Q: The target is Sm-like protein LSM3B: MSGEEEATVREPLDLIRLSLDERIYVKLRSDRELRGKLHAFDQHLNMILGDVEETITTVEIDDETYEEIVRTTKRTIEFLFVRGDGVILVSPPLRTAA

The starting minibinder is: MLVFEGKAFDLDGLRMSEAIEVGKEIAKLLLKRAMKKGRDEVTLYMYLKDDDTGELVYVVIIARRRGSHR

Every structure and every verdict on binding here comes from computation, not measurement.

Does Y45E give the binder better predicted affinity than the starting design has?

A: No, about equal predicted affinity, so the start remains the incumbent. On binder strand 3, Glu45 keeps the tyrosine's contact with target Ile77 and its backbone hydrogen bonds to Phe79 and Phe81. It adds a salt bridge to target Arg75, and binder Thr43 gains a backbone hydrogen bond to target Glu78, but these bring no clear net benefit.

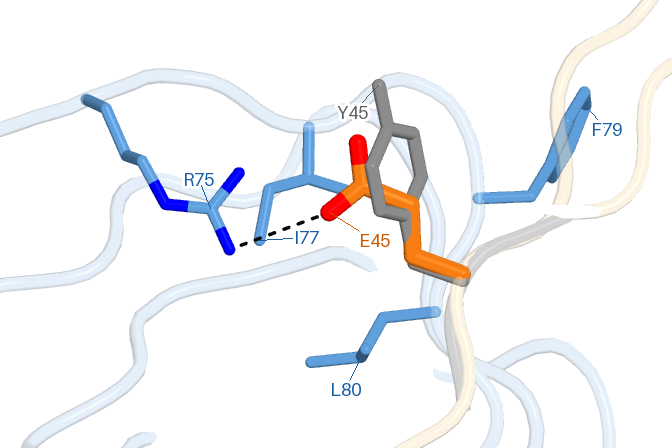
Y45E with target Arg75, Ile77, Phe79 and Leu80, showing the old side chain in gray, the new in orange and target residues in blue. Only one of the repeated predictions is pictured each time, with dashes for its possible hydrogen bonds; the text follows the consensus of the predictions, so the two can differ.

Q: Does the L11Y/M46I mutant lose or gain affinity?

A: It loses predicted affinity, and cannot be placed reliably on the target. In the incumbent, loop residue Leu11 lies against target Asn46 and Phe81, and Met46 on strand 3 also meets that phenylalanine. A bulkier ring or a branched side chain may fit poorly there, though either change could be responsible.

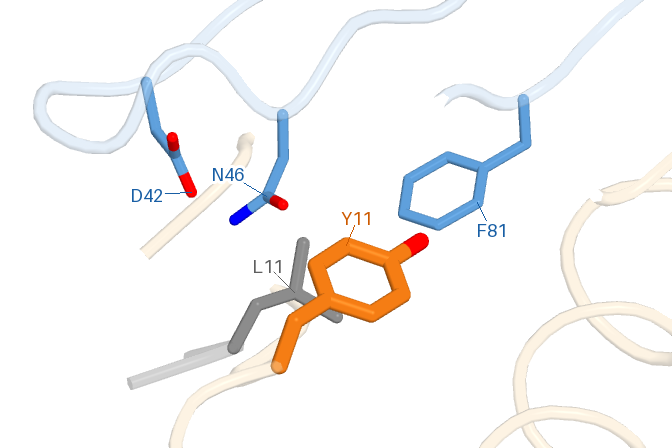
L11Y with target Asp42, Asn46 and Phe81.

Q: With A19N, is binding tightened or loosened?

A: Tightened, according to the prediction, and this mutant becomes the incumbent. Ala19 on binder helix 1 only grazes target Arg83, whereas asparagine rests against it and forms a hydrogen bond. Binder Leu48 also gains contact with that arginine, while Leu14 loses its backbone hydrogen bond to it. The longer, polar side chain probably makes a better partner for the charged group.

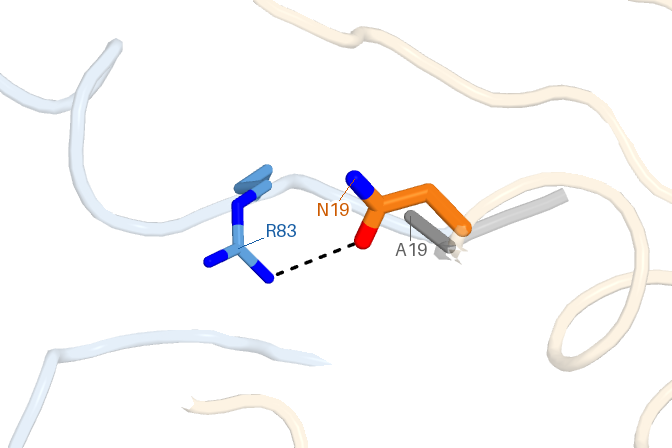
A19N with target Arg83.

Q: Does Y45E/K49P/V60T give better affinity than the incumbent has?

A: Yes, better predicted affinity, and all three changes carry forward. Glu45 again pairs with target Arg75, and binder Thr43 bonds to target Glu78. On strand 3, Lys49 touches target Asp85 but sits near the like-charged Arg29; proline instead leans on target Arg83. Binder Asp51 no longer sits close to target Asp85, though binder Tyr47 loses a hydrogen bond to target Arg32. Position 60, on strand 4, has no stable contact either way. Less charge repulsion may help, but no single change can be credited.

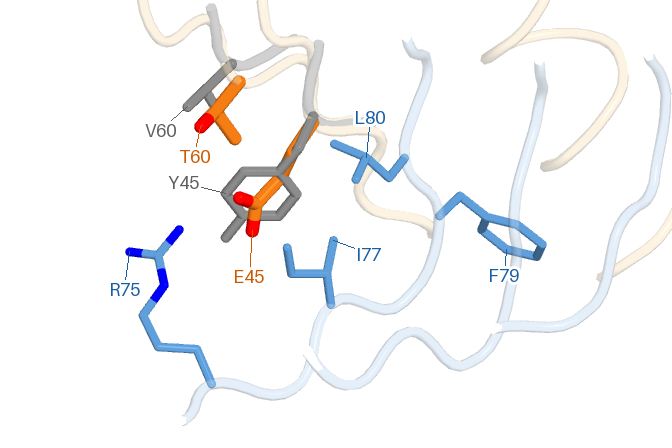
Y45E and V60T with target Arg75, Ile77, Phe79 and Leu80.

Q: Is affinity lost or gained with M46F/L56Y?

A: Lost, in the model. Phe46 still meets target Phe81, but binder Tyr47 loses its backbone pairing with that residue, Leu48 loses its contact there, and Pro49 leaves target Arg83. On strand 4, Leu56 rests against target Arg29, whereas tyrosine only skims Ser30, Arg32 and Gly86. The larger rings may keep strand 3 from seating properly.

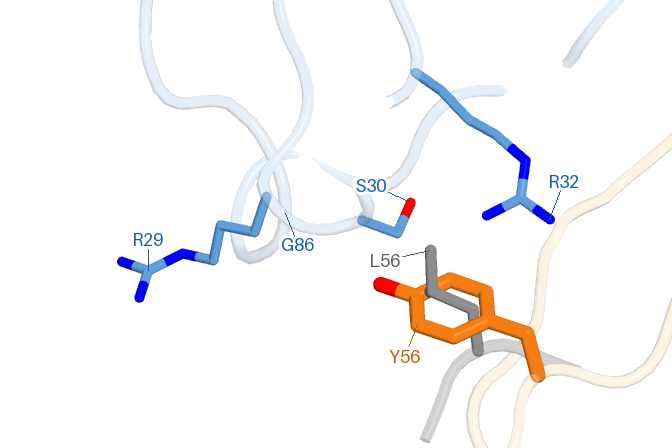
L56Y with target Arg29, Ser30, Arg32 and Gly86.

Q: Does I26K/E45D tighten or loosen binding?

A: It greatly loosens predicted binding, leaving no trustworthy bound arrangement. Ile26 on helix 1 covers target Ile48 and Phe81, so lysine would bring a charge onto a hydrophobic patch. Aspartate also has less reach than Glu45 toward target Arg75. The buried charge seems the likelier problem, but the pair does not separate them.

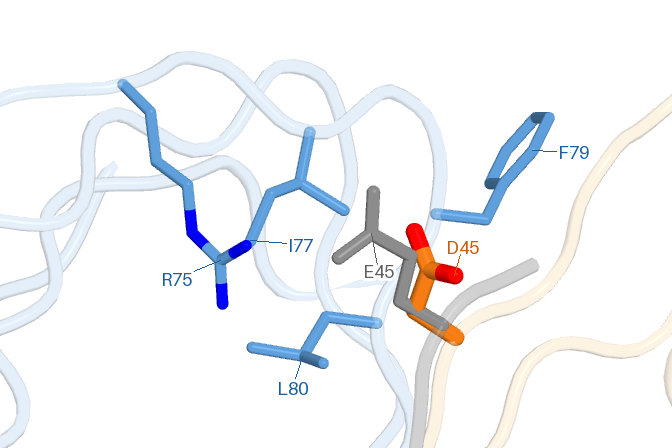
E45D with target Arg75, Ile77, Phe79 and Leu80.

Q: Does L2W/I26K/P49V improve on the incumbent's affinity?

A: No, predicted affinity is far poorer, and the binder shifts position. Leu2 on strand 1 nestles among target Ala40, Phe41, Asp42, Asn46 and Ile48; tryptophan finds no lasting hold. Binder Phe4 also comes away from target His39, Ala40 and Ile48. Lys26 keeps target Ile48 but not Phe81, and Val49 trades target Arg83 for Asp85. Added bulk and charge plausibly disrupt the hydrophobic face together.

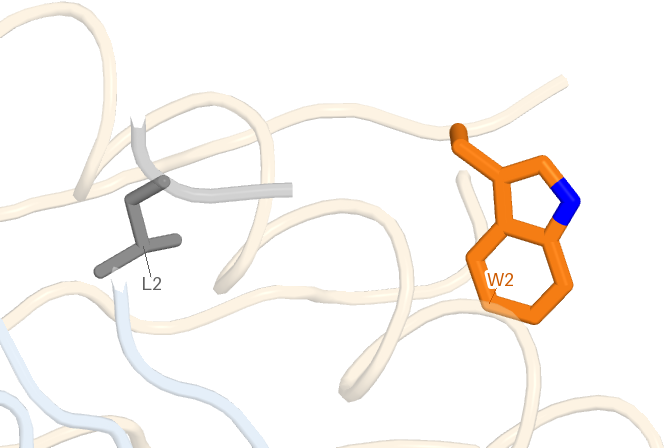
L2W, with the old binder laid onto the new pose and no target residue near enough to draw.

Q: Does L2Y alone lose or gain affinity?

A: It is predicted to lose affinity. Tyrosine keeps most of the leucine's neighbours but gives up target Asn46. Binder Phe4 loses target His39, and binder Gly54 loses its backbone hydrogen bond to target Arg29. The site appears to suit leucine's shape better than a long, polar-tipped ring.

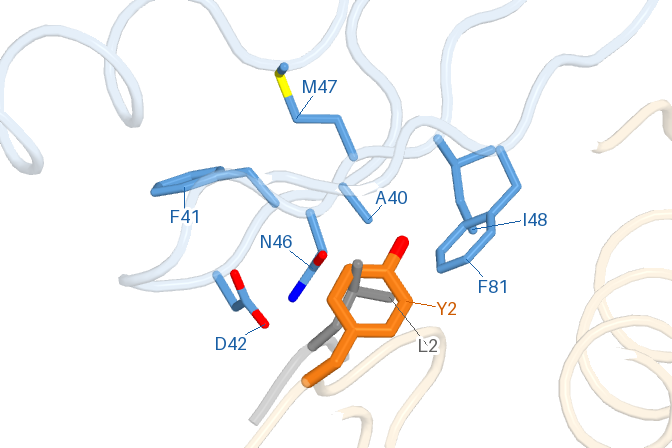
L2Y with target Ala40, Phe41, Asp42, Asn46 and Ile48.

Q: With P49Q/G54Y, is binding tightened or loosened?

A: Seemingly neither, in the prediction, so the incumbent stays. Gln49 contacts target Asp85 instead of Arg83, and binder Asp51 again approaches that like-charged aspartate. On strand 4, Tyr54 lacks the glycine's backbone hydrogen bond to target Arg29. The contacts do not explain why these apparent losses cost so little.

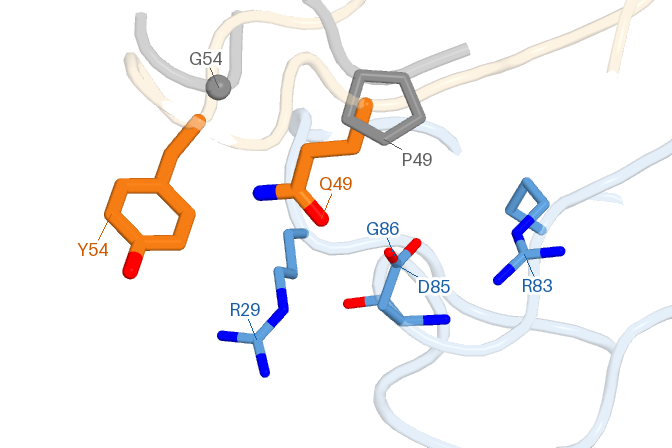
P49Q and G54Y with target Arg29, Arg83, Asp85 and Gly86.

Q: Does L14I/L30K give the binder better affinity?

A: No, far poorer computed affinity. Loop position 14 only brushes target Arg83 with either side chain. On helix 1, Lys30 still lies against target Phe79, but puts a charged group where leucine offers a purely nonpolar partner for the ring, which is probably costly. Binder Thr43 also loses its backbone hydrogen bond to target Glu78.

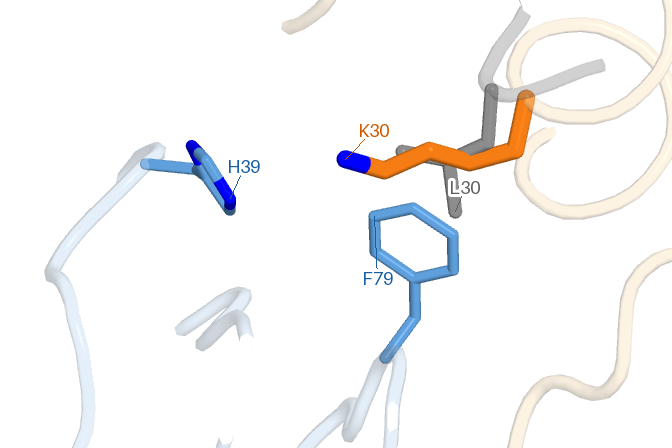
L30K with target His39 and Phe79.

Q: Does R33I/Y47L lose or gain affinity relative to the incumbent?

A: It gains predicted affinity and becomes the incumbent. On helix 1, Ile33 gives up the arginine's faint contact with target His39. On strand 3, Leu47 keeps the backbone pairing with target Phe81 but sheds the tyrosine's packing against Leu28, Arg32, Glu54 and Leu80 and its hydrogen bonds to Glu54 and Arg75. Meanwhile, binder Leu56 gains target Arg32, and binder Tyr58 gains target Glu54. A smaller residue may let strand 4 settle closer, though either change could supply the gain.

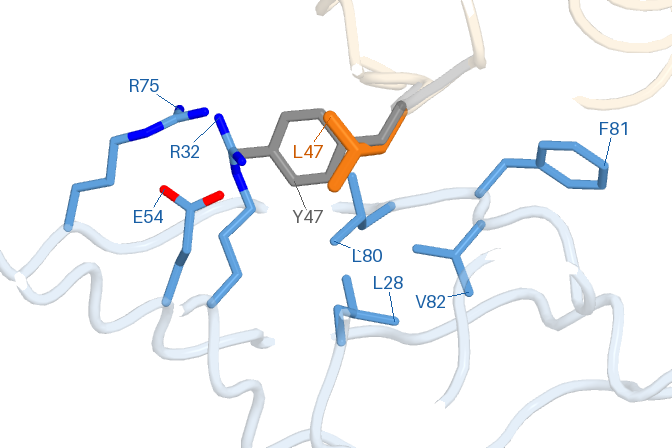
Y47L with target Leu28, Arg32, Glu54, Arg75, Leu80 and Phe81.

Q: Is binding tighter or looser with M1I/L2R/T43R?

A: Much looser, as modelled. Arg2 abandons the leucine's largely nonpolar site, while the binder's first residue moves from skimming target Phe41 and Asp42 to touching His39. Binder Phe4, Leu11 and Leu48 lose target His39, Asn46 and Phe81, respectively. Arg43 on strand 3 retains the backbone bond to target Glu78, so the charge at position 2 is the leading suspect.

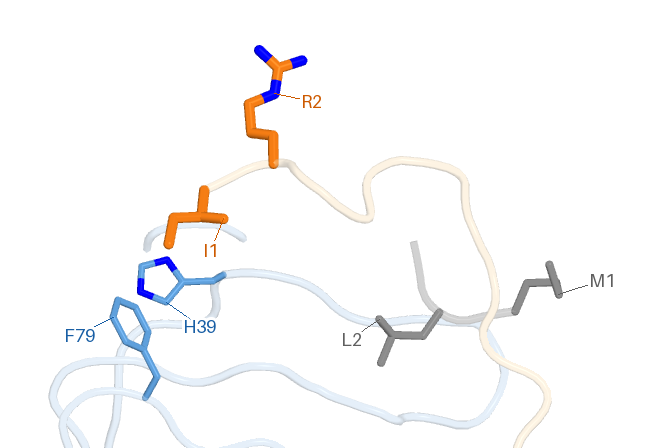
L2R and M1I with target His39 and Phe79, the old binder laid onto the new pose.

Q: Does L2F/V3E/N19A bring better affinity?

A: No, poorer predicted affinity. Phe2 keeps the leucine's contacts and adds target Met47, and its strand 1 neighbour at position 3 hardly reaches target Ala40 before or after. Ala19 loses the hydrogen bond to target Arg83. That fits the earlier benefit of asparagine, although the other changes may contribute.

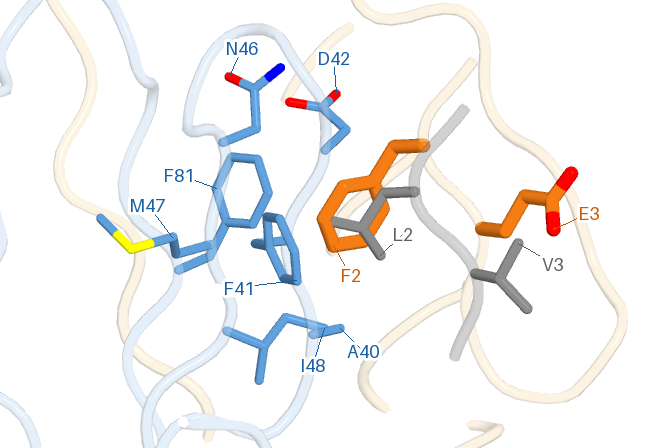
L2F and V3E with target Ala40, Phe41, Asp42, Asn46, Met47 and Ile48.

Q: Is there a loss or gain of affinity with L14R/E45D?

A: Neither is predicted, and the incumbent stands. Arg14 only grazes target Arg83 and Asp85. The shorter Asp45 loses the salt bridge to target Arg75 but keeps Ile77 and the backbone pairing. Binder Ile26 loses target Phe81, while new contacts include a backbone hydrogen bond from binder Gly13 to target Arg83. The salt bridge seems dispensable here, which points toward lysine as the trouble in I26K/E45D.

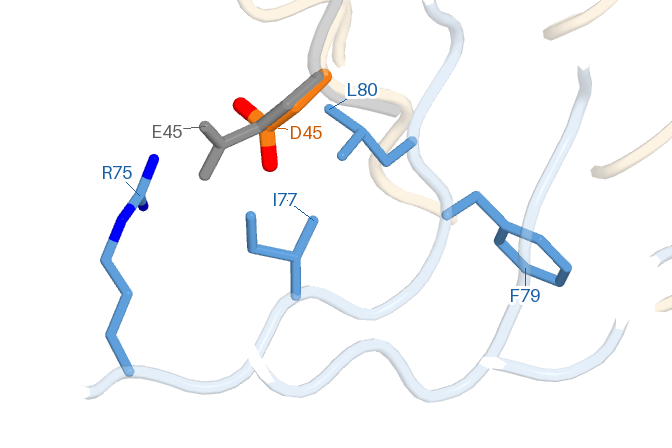
E45D with target Arg75, Ile77, Phe79 and Leu80.

Q: With L14I alone, is binding tightened or loosened?

A: Neither, by the look of the model, so the change is not kept. Both isomers sit at the fringe of target Arg83, and binder Phe4 loses target His39 without evident cost. This suggests that Lys30 drives the large drop with L14I/L30K, although the incumbent differs between the two comparisons.

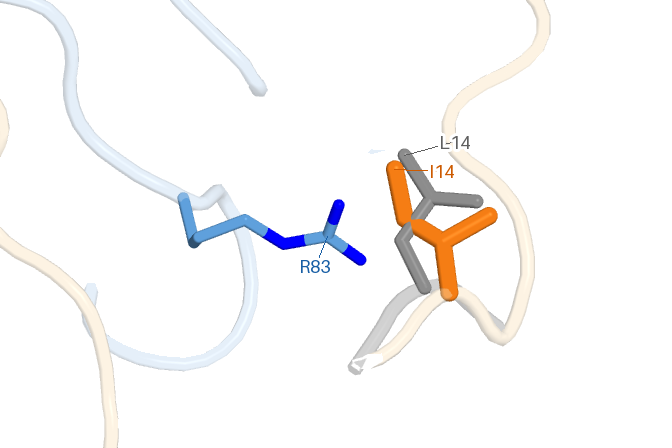
L14I with target Arg83.

Q: Does L2I/T43Y/L44I have better affinity than the incumbent?

A: No, it is expected to bind more weakly. Ile2 gains target Met47 but loses Asp42 and Asn46. On strand 3, Tyr43 drops the backbone hydrogen bond to target Glu78, and Ile44 keeps target Phe79 but loses Leu80. Branching nearer the backbone may spoil the fit at the leucine sites, but the tyrosine could matter too.

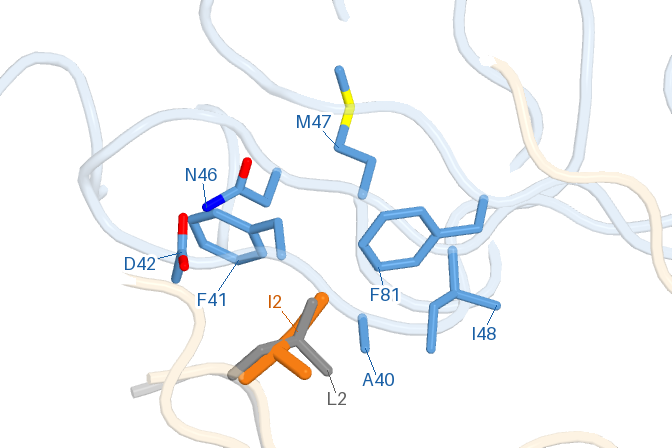
L2I with target Ala40, Phe41, Asp42, Asn46, Met47 and Ile48.

Q: Does the V42K/T43V/L48N mutant lose or gain affinity?

A: It loses a great deal of predicted affinity, and its placement is too uncertain to read contacts from. All three changes lie on strand 3. In the incumbent, Val42 skims target Glu78, Thr43 makes a backbone bond to it, and Leu48 rests against target Phe81 and Arg83. A polar asparagine may suit that aromatic surface poorly, but the effects cannot be separated.

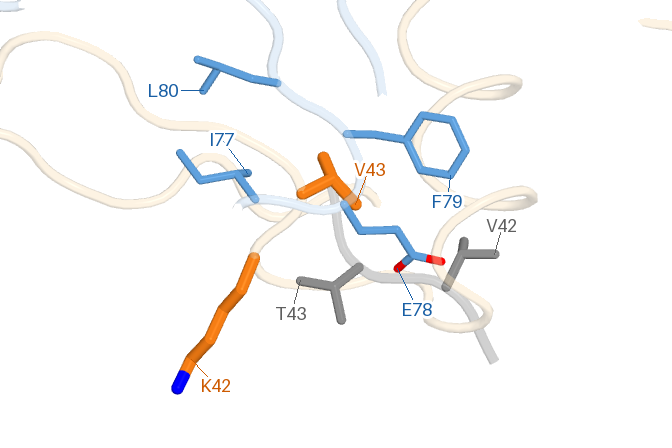
V42K and T43V with target Ile77, Glu78, Phe79 and Leu80, the mutant laid onto the earlier design's pose.

Q: Which design is best overall?

A: The one carrying A19N/R33I/Y45E/Y47L/K49P/V60T, whose predicted binding is far better than the start's: MLVFEGKAFDLDGLRMSENIEVGKEIAKLLLKIAMKKGRDEVTLEMLLPDDDTGELVYVTIIARRRGSHR

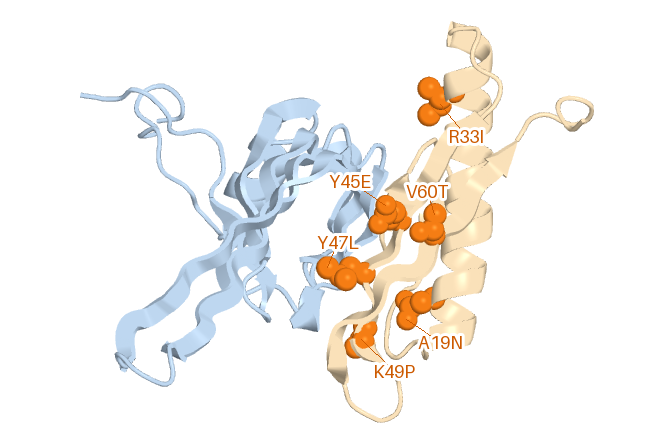
The final complex, with the target in pale blue, the binder in pale orange and side chains that differ from the start as orange spheres.

Q: What does this target want from a binder?

A: The predictions favor a strand that pairs, backbone to backbone, with target Phe79 and Phe81, here through binder positions 45 and 47. Around it they favor a hydrophobic face. Binder Leu30 and Leu44 cover target Phe79; binder Leu11, Ile26, Met46 and Leu48 surround target Phe81; and binder Leu2 and Phe4 lie over target Ala40 and Ile48.

At the polar rim, they favor asparagine at binder position 19, hydrogen bonding to target Arg83, the only gain traced to a single change. Binder Leu56 and Tyr58 engage the charged patch around target Arg32 and Glu54. Leucine at binder position 47 and proline at 49 are favored only as parts of combinations, while positions 14 and 45 appear tolerant.

The predictions argue most strongly against positive charge at binder positions 2, 26 and 30, tryptophan at 2 and a polar residue at 48, although each is seen alongside other changes. Every mutant that replaces binder Leu2 or Met46 also fares worse, suggesting that this surface needs a matching shape as well as nonpolar chemistry.